# Side-chain replacements in a nanobody designed against a CBM-cenC domain

The target is a CBM-cenC domain-containing protein from Nonomuraea.

Target sequence: MSYLRNPSFEAPDIAPWTRMNQAAAVQYKIWGTSDARSGGAVLVMSTSQMEGSVCQDFTATGPPPSISCFAWVRSASQSPVKGALAIWDLGANRSVAARFTATPEWRLVTCTMDTAGSGPRQIRIEFYLRTTNHELWIDSVNAF

Starting nanobody, numbered sequentially along the chain: EVQLVESGGGLVQAGGSLRLSCVASGITLSRFSNAWYRQPPGNERDWVATIEGSDTEYADSVKGRFTVSRDNAKNTLYLQMNSLEPEDTATYYCWDRAKDIWGQGTLVTVSS

Modelled complex:
């Protein structure tokens, strides 16, 4: 079972996904399309400044787990979109990131982090962009 | 309380150098991702440089002139600014990705 809520963006808004980096002008929408990887909708995001991102936080329980995350990404157009899928252990101030260059074909991005300790861990899943002013499509995000 | 504090700004002649510091208190700076931004007078805050792990990235306008670095023992992020131009005049802010927090800024004025 995934820790994430609204992982396929089928709800009418982005919640509980939120924006980070208040200096970056992240634009996002839930977009209904037959081109979705699964279901009928995708998250579309772009940023006007480097490092613009969206994220979701959750508490992971159970010992001694890793956290694995995967998502499908593509660019909206032929212009590639560079970014990353990151997992954070917020209490341990540790993270890993899987960098990607999205193209118009859907691609699977995966990221796994071994979490330290045996108690509940505060985990963040984050997508951040290293290409400005071009749209990324995201669908079917899962974290275990 | 958690805060980031920038220092090292000031007035400098074109062609000069400054080193900005950002000291974190109440947290350990992210060992993964931190960045510098700047806000020119009357303009939006623009990205300058990111350090992520051992990797660095720079805005095109500062490549070759600015260097971002981090001293984990001192819990401090640095921006070395060389060959300053009047267009570099701005308030410079540091940012910690993990906590999504900003410093108060330090003003850099580059005169011709």
């Amino acid at each position: 079972m995934s820790y994430l809520r609204n992982p396929s963006f089928e709800a009418p808004d982005i919640a509980p996904w939120t924006r980070m980096n208040q200096a970056a002008a992240v634009q996002y929408k839930i977009w209904g399309t037959s081109d979705a990887r699964s279901g009928g909708a995708v998250l579309v995001m772009s940023t006007s400044q480097m490092e613009g991102s969206v994220c979701q936080d959750f508490t992971a329980t159970g010992p001694p787990p890793s956290i694995s995350c995967f998502a499908w990404v593509r660019s909206a157009s032929q212009s590639p979109v560079k970014g990353a899928l990151a997992i954070w252990d917020l209490g341990a101030n540790r993270s890993v990131a899987a960098r990607f260059t999205a193209t118009p074909e859907w691609r699977l991005v995966t990221c796994t982090m071994d979490t330290a300790g045996s108690g509940p861990r505060q985990i963040r899943i984050e997508f951040y962009l290293r290409t400005t002013n071009h749209e990324l499509w995201i669908d079917s995000v899962n974290a275990f | 309380e958690v805060q980031l504090v920038e220092s090292g700004g000031g007035l400098v002649q074109a062609g000069g150098s400054l080193r900005l510091s950002c000291v974190a208190s109440g947290i350990t700076l992210s060992r993964f991702s931190n960045a510098w931004y700047r806000q020119p007078p009357g303009n939006e805050r623009d990205w300058v440089a990111t350090i992520e792990g051992s990797d660095t990235e720079y805005a095109d306008s500062v490549k070759g002139r600015f260097t971002v670095s981090r001293d984990n023992a001192k819990n401090t992020l640095y921006l070395q600014m060389n060959s300053l131009e009047p267009e570099d005049t701005a308030t410079y802010y540091c940012w910690d990705r993990a906590k999504d927090i900003w410093g108060q800024g330090t003003l850099v004025t580059v005169s011709s």

All structures and effects described here come from computation, and none has been measured by experiment.

1. Thr50→Tyr + Trp95→Gln is expected to give a much weaker binder than the starting design, which serves as the first reference. In the reference, the nanobody's Thr50 (CDR2) hydrogen-bonds to and rests against target Glu51, while Trp95 (CDR3) lies against target Asn21 and Glu51. The variant has no reliably modelled binding position. Tyrosine may crowd the glutamate, and glutamine lacks the broad face of an indole ring, so either replacement could be responsible.

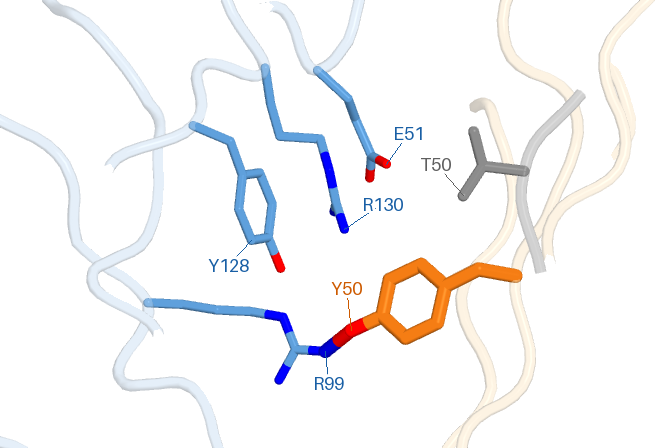
Thr50→Tyr near target Glu51, Arg99, Tyr128 and Arg130, with the old side chain gray, the new one orange and target residues blue. These views use one predicted model apiece and draw its polar contacts as dashes; only those that persist from model to model count as bonds in the text.

2. Ser30→Gly + Phe32→Leu, both in CDR1, is predicted to leave binding essentially unchanged. Ser30 only grazes target Trp88 and Asn93, so glycine gives up little. Phe32 covers target Trp88, Ser95 and Ala97, whereas leucine meets Trp88 and Asn93. The nanobody's Arg97 also gains a hydrogen bond to the backbone of target Glu51. An aromatic ring at position 32 appears dispensable here, but the reference stays.

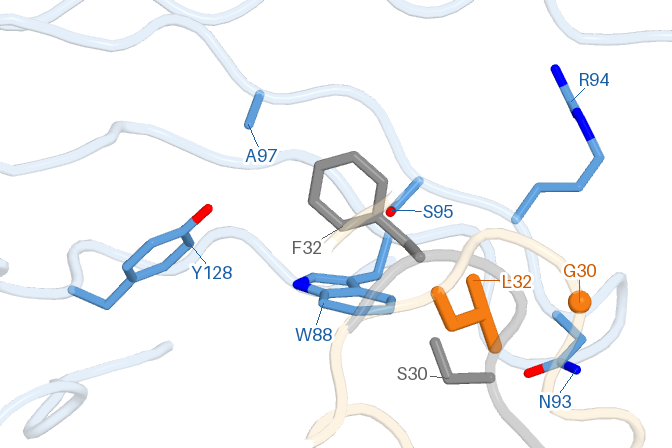
Phe32→Leu and Ser30→Gly beside target Trp88, Asn93, Ser95 and Ala97.

3. For Leu29→Met + Asp100→Ser, the predicted effect is strongly negative, and the arrangement of the complex becomes uncertain. Leu29 in CDR1 makes only a glancing contact with target Asn93. Asp100 in CDR3 does more, resting on target Met20 and hydrogen-bonding to the backbone of Asn21. Serine, shorter and uncharged, may fail to keep that bond, although a contribution from the methionine cannot be excluded.

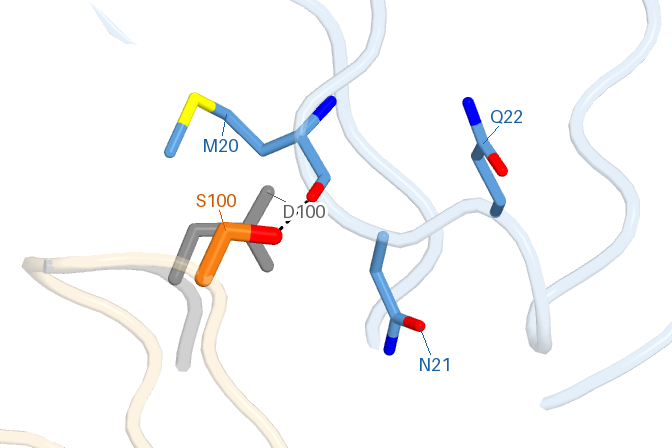
Asp100→Ser beside target Met20, Asn21 and Gln22.

4. Ser33→Thr + Thr50→Pro is predicted to weaken binding greatly. Ser33 in CDR1 has no lasting contact to lose, but proline removes the hydroxyl with which Thr50 can bond to target Glu51. Proline also constrains the backbone and lacks an amide hydrogen, which could disturb the start of CDR2. The variant cannot be placed on the target with confidence, so these explanations remain inferences.

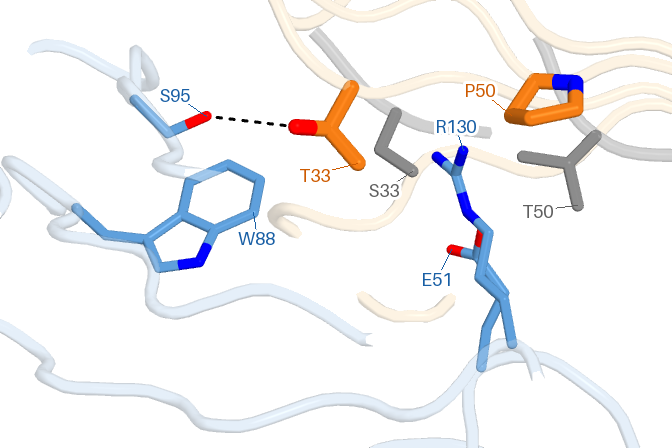
Thr50→Pro and Ser33→Thr with target Glu51, Trp88, Ser95 and Arg130.

5. With Thr50→His + Arg97→Tyr + Asp100→Phe, the nanobody is expected to be a far weaker binder, and no dependable complex emerges. In the reference, Arg97 of CDR3 forms salt bridges with target Glu51 and Glu126 and lies against Trp88 and Tyr128. Arginine suits such a site because its flat, charged end can both pair with carboxylates and stack on rings. Tyrosine offers no positive charge, and the other two replacements put the hydrogen bonds to target Glu51 and Asn21 at risk.

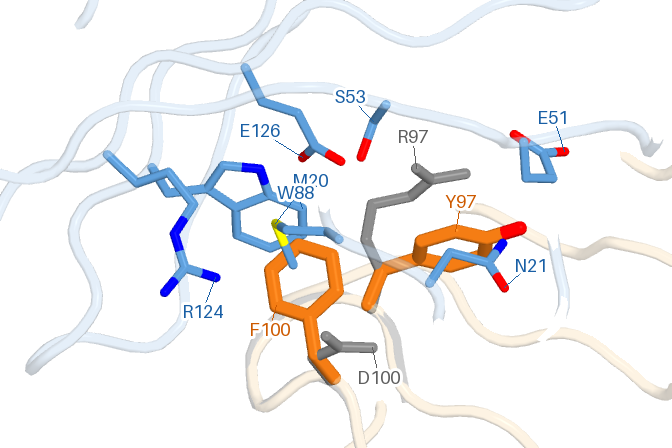
Arg97→Tyr and Asp100→Phe, overlaid on the reference pose, with target Met20, Asn21, Glu51, Trp88 and Glu126.

6. Ser33→Asn + Ala98→Met is predicted to strengthen binding, and this design becomes the reference. In CDR3, Met98 keeps alanine's contact with target Trp88 and its backbone hydrogen bond to Arg124, and the longer, flexible side chain also reaches Asn93. Asn33 lightly touches target Glu51, Tyr128 and Arg130. Meanwhile, the nanobody's Arg97 gains a hydrogen bond to the Glu51 backbone and no longer sits close to the like charge of target Arg130. Fuller packing and reduced repulsion are plausible causes, but neither replacement can be credited separately.

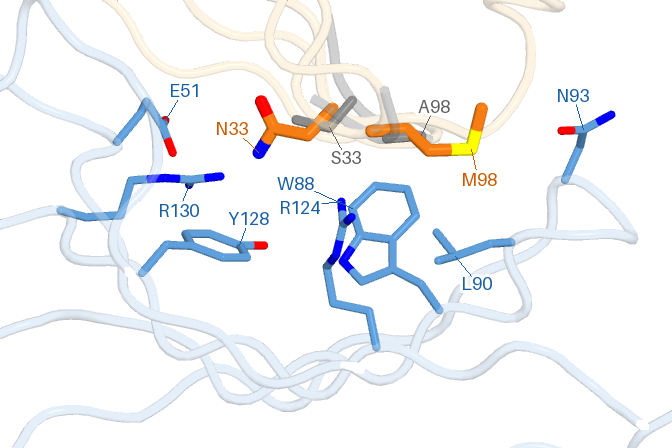
Ala98→Met and Ser33→Asn among target Glu51, Trp88, Leu90, Asn93, Tyr128 and Arg130.

7. The predicted effect of Arg97→Leu + Asp100→Glu is severely negative, with no well-defined binding mode. Leucine is hydrophobic enough to lie against target Trp88 and Tyr128, but it cannot pair with Glu51 and Glu126 and may leave their charges covered without a partner. Glutamate preserves the charge of Asp100, though its extra methylene could misalign the hydrogen bond to the backbone of target Asn21.

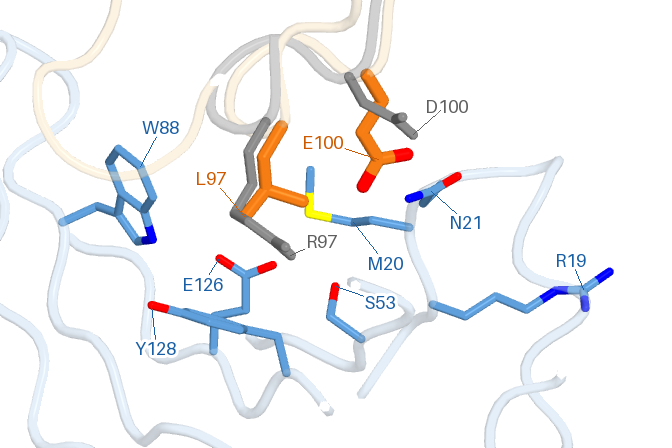
Arg97→Leu and Asp100→Glu, superimposed on the reference pose, near target Met20, Asn21, Trp88, Glu126 and Tyr128.

8. Thr50→Val + Arg97→Thr + Asp100→Trp is expected to make a much weaker binder, whose position on the target is unresolved. Valine has threonine's shape but no hydroxyl for target Glu51. Threonine at position 97 is short and neutral, so the salt bridges to that same glutamate and to Glu126 cannot persist. Tryptophan adds considerable bulk beside target Met20 and Asn21. The loss could arise at any of the three positions.

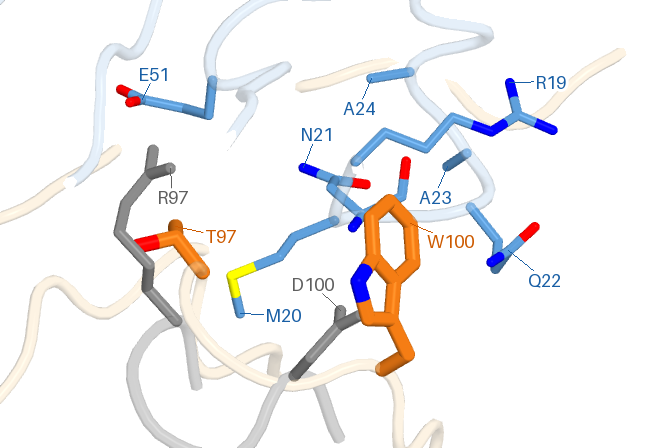
Arg97→Thr and Asp100→Trp, laid onto the reference pose, with target Met20, Asn21, Gln22 and Glu51.

9. The design carrying Phe32→Asn + Asp55→Leu + Glu57→Trp is expected to be a stronger binder and takes over as the reference. Asn32 exchanges packing on target Trp88 for hydrogen bonds to the side chain and backbone of Ser95. In CDR2, Leu55 gives up a salt bridge with target Arg99 and now only brushes it. Trp57 lies against target Arg99 and Arg130, where glutamate hardly reached Arg130. An indole ring is a good partner for arginine through cation–π attraction, which may help to outweigh the lost salt bridge.

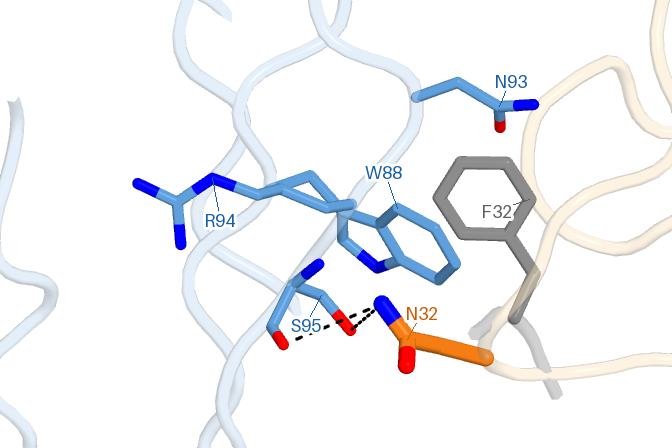
Phe32→Asn beside target Trp88, Asn93, Arg94 and Ser95.

10. Arg97→His + Asp100→Val is predicted to weaken binding sharply, leaving the docking geometry in doubt. In the current reference, Arg97 adds a hydrogen bond with target Ser53 to its salt bridges and ring contacts. Histidine is shorter and mostly uncharged at neutral pH, so it is unlikely to serve both target glutamates. Valine might still touch target Met20, but its side chain cannot hydrogen-bond to Asn21.

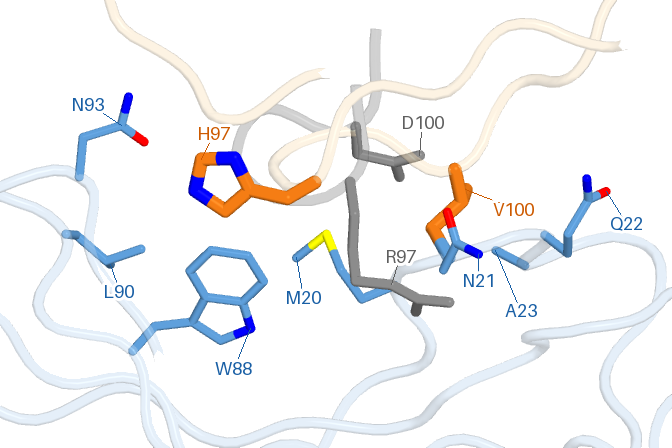
Arg97→His and Asp100→Val with target Met20, Asn21, Trp88, Leu90 and Asn93.

11. For Ser30→Leu + Glu52→Ile, the predicted effect is again strongly negative, and no trustworthy complex is obtained. Glu52 in CDR2 forms salt bridges with target Arg99 and Arg130 and a hydrogen bond with Tyr128. Isoleucine can make none of these, which is a likely source of the loss. Ser30 sits against target Trp88 in this reference, however, so a larger leucine could also crowd the interface.

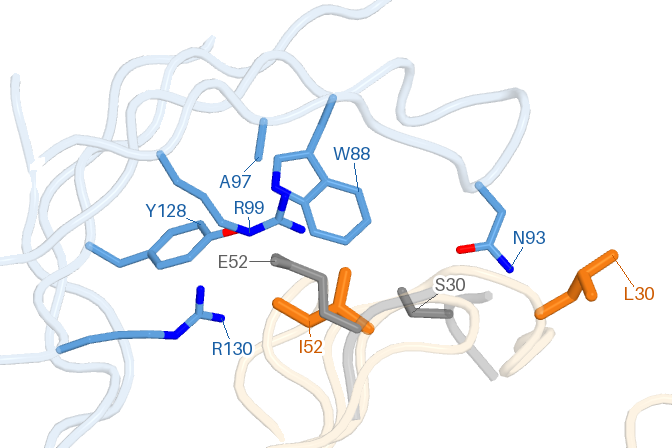
Glu52→Ile and Ser30→Leu, overlaid on the reference pose, near target Trp88, Arg99, Tyr128 and Arg130.

12. A far weaker binder is expected from Trp95→Asn + Asp100→Trp, which the modelling cannot position reliably. Both replacements affect the nanobody's hold on target Asn21. Asparagine is probably too small to span Asn21 and Glu51 as Trp95 does, while tryptophan at position 100 lacks the carboxylate that can accept a backbone hydrogen bond. Supplying an indole elsewhere in CDR3 does not appear to make up for the one removed.

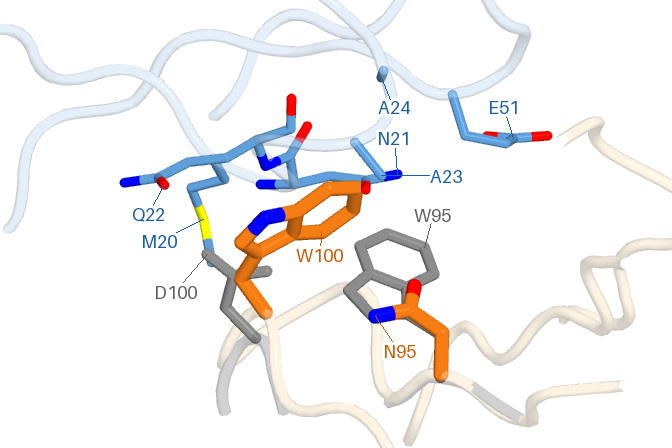
Asp100→Trp and Trp95→Asn, superimposed on the reference pose, beside target Met20, Asn21, Ala23 and Glu51.

13. Arg31→Glu + Asn33→Arg, both in CDR1, is predicted to weaken binding substantially, and the bound orientation is uncertain. Arg31 only skims target Asn93 and Arg94, so its contacts do little to explain the result. Asn33 rests on target Trp88 in the reference. A long, positive side chain there may be hard to fit close to the nanobody's own Arg97 and the target's Arg130.

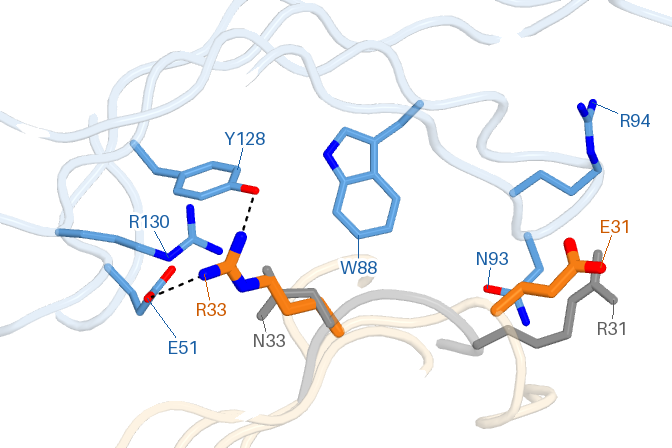
Asn33→Arg and Arg31→Glu among target Glu51, Trp88, Asn93, Arg94 and Arg130.

14. The predicted effect of Asn32→Phe + Asn33→Ser, which restores two starting residues, is roughly neutral. Phe32 trades the hydrogen bonds with target Ser95 for packing across Trp88, Ser95 and Ala97. Ser33 loses asparagine's contact with Trp88 and just grazes Arg130. The nanobody's Ser30 also leaves Trp88, and Arg97 loses its bond to target Ser53. Gains and losses seem to balance, and the reference is retained.

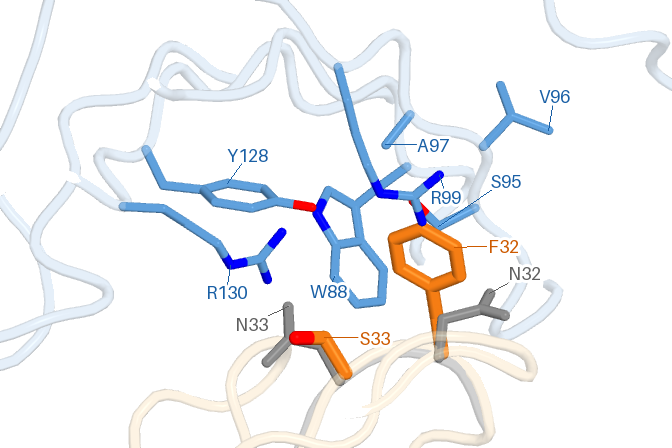
Asn32→Phe and Asn33→Ser with target Trp88, Ser95, Ala97 and Arg130.

15. Arg97→His + Asp100→Glu is expected to yield a much weaker binder, without a credible bound arrangement. Compared with design 10, position 100 keeps its negative charge, yet the outcome is similar. This is consistent with histidine being unable to replace arginine between target Glu51 and Glu126. Glutamate could also be too long for the site at target Met20 and Asn21, so the two effects remain entangled.

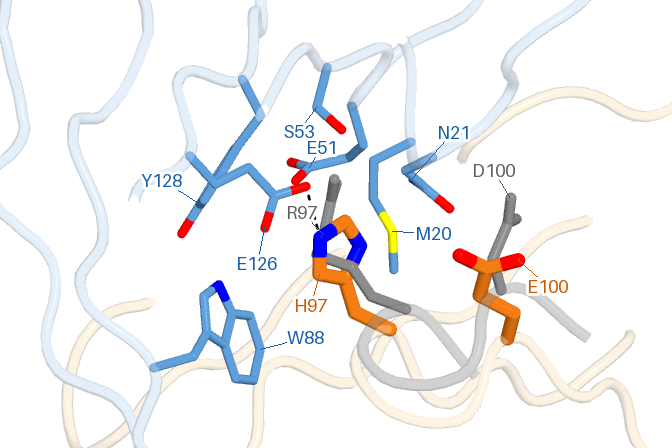
Arg97→His and Asp100→Glu near target Met20, Asn21, Glu51, Glu126 and Tyr128.

16. Ser30→Thr + Trp95→Tyr + Arg97→Tyr is predicted to weaken binding heavily, and its placement on the target is unclear. The first two replacements are chemically modest, adding a methyl group beside target Trp88 and putting a smaller ring against Asn21 and Glu51. The third removes the charge that pairs with target Glu51 and Glu126. Since Asp100 is intact here, keeping it is evidently not enough to sustain the modelled complex.

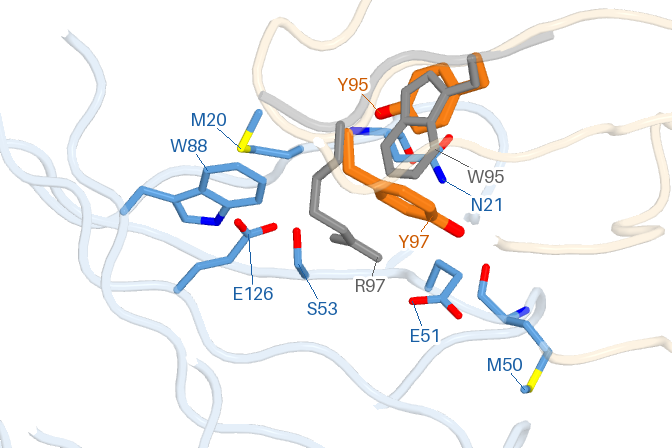
Arg97→Tyr and Trp95→Tyr, laid onto the reference pose, with target Asn21, Glu51, Trp88 and Glu126.

17. For Asn32→Phe + Leu55→Asp, the predicted effect is positive, and the design becomes the reference. Asp55 recovers its packing and salt bridge with target Arg99. Phe32 gives up the Ser95 hydrogen bonds and spreads over target Trp88, Ser95, Val96 and Ala97. These gains apparently outweigh lost hydrogen bonds from the nanobody's Thr28, Arg45 and Arg97 to target Asn93, Gln49 and Ser53, respectively. The sequence now differs from design 6 only by Glu57→Trp, so the predicted advance over that design belongs to the tryptophan.

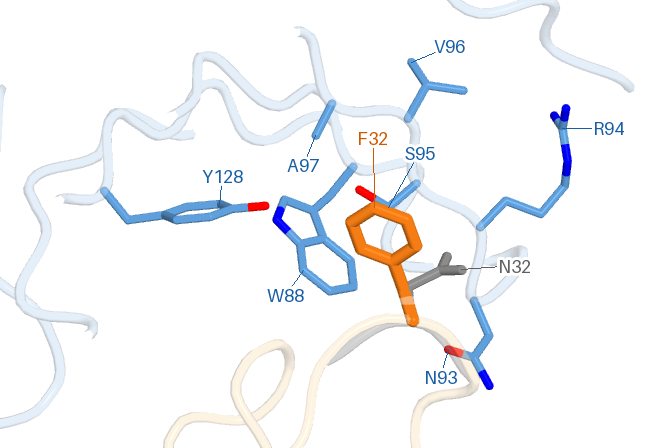
Asn32→Phe beside target Trp88, Ser95, Val96 and Ala97.

18. Phe32→Asn + Lys99→Tyr is expected to give neither a stronger nor a weaker binder, so the reference stands. Asn32 only brushes target Trp88 and Asn93, and neither side chain at CDR3 position 99 makes a persistent contact. The nanobody's Thr28 regains its backbone hydrogen bond to target Asn93, while Arg97 again approaches the like charge of Arg130. Together with design 14, this suggests that position 32 is permissive and that Asp55 may account for much of the gain in design 17.

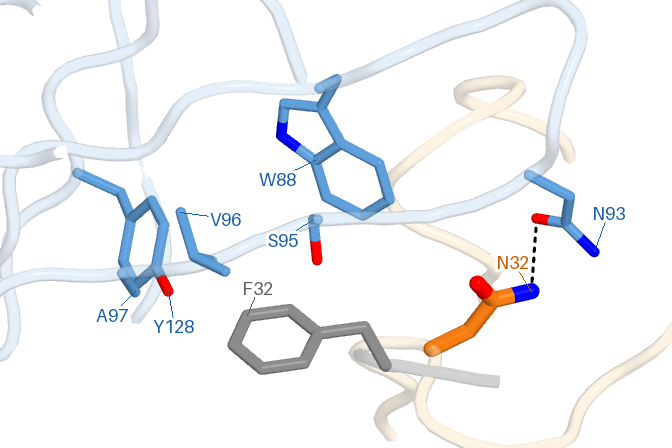
Phe32→Asn with target Trp88, Asn93, Ser95 and Ala97.

The best design overall is design 17, which carries Ser33→Asn + Glu57→Trp + Ala98→Met relative to the start. It is expected to be a much stronger binder than the starting nanobody, and its interface is modelled with confidence.

Final sequence: EVQLVESGGGLVQAGGSLRLSCVASGITLSRFNNAWYRQPPGNERDWVATIEGSDTWYADSVKGRFTVSRDNAKNTLYLQMNSLEPEDTATYYCWDRMKDIWGQGTLVTVSS

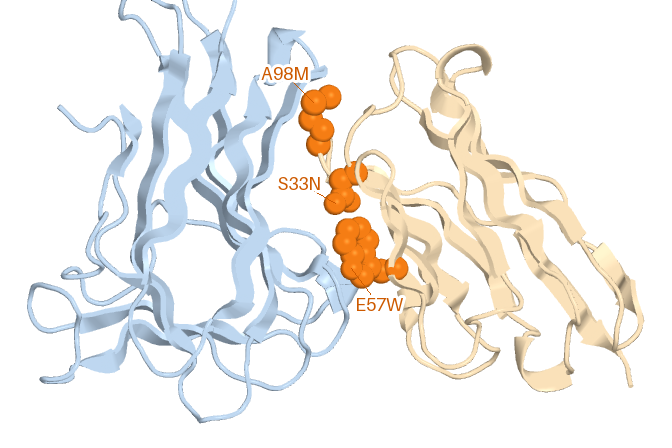
The whole final complex, with the target pale blue, the nanobody pale orange and the side chains that differ from the start as orange spheres.

The predictions favor a binder that matches two oppositely charged patches on this target. The acidic one, Glu51 and Glu126 with Trp88 and Tyr128 nearby, is served by arginine at nanobody position 97, supported by a small hydroxyl side chain at 50 and tryptophan at 95. The basic one, Arg99 and Arg130, is served by glutamate at 52, aspartate at 55 and tryptophan at 57.

Around these, the favored design has the nanobody's Asp100 against target Met20 and Asn21, and Met98 against Trp88, Leu90 and Asn93, in company with Asn33. Framework residues Tyr37, Arg45, Asp46, Trp47 and Trp102, none of them varied, contact target Asn21, Ala23, Gln49 and Met50. Nanobody position 32 accepts phenylalanine, leucine or asparagine in the combinations tried.

The predictions argue against removing the charge at nanobody positions 52 or 97, replacing Thr50 or Asp100, shrinking Trp95, or combining arginine at 33 with glutamate at 31. Each of these warnings comes from designs with several replacements, so the cost of any single one remains an inference.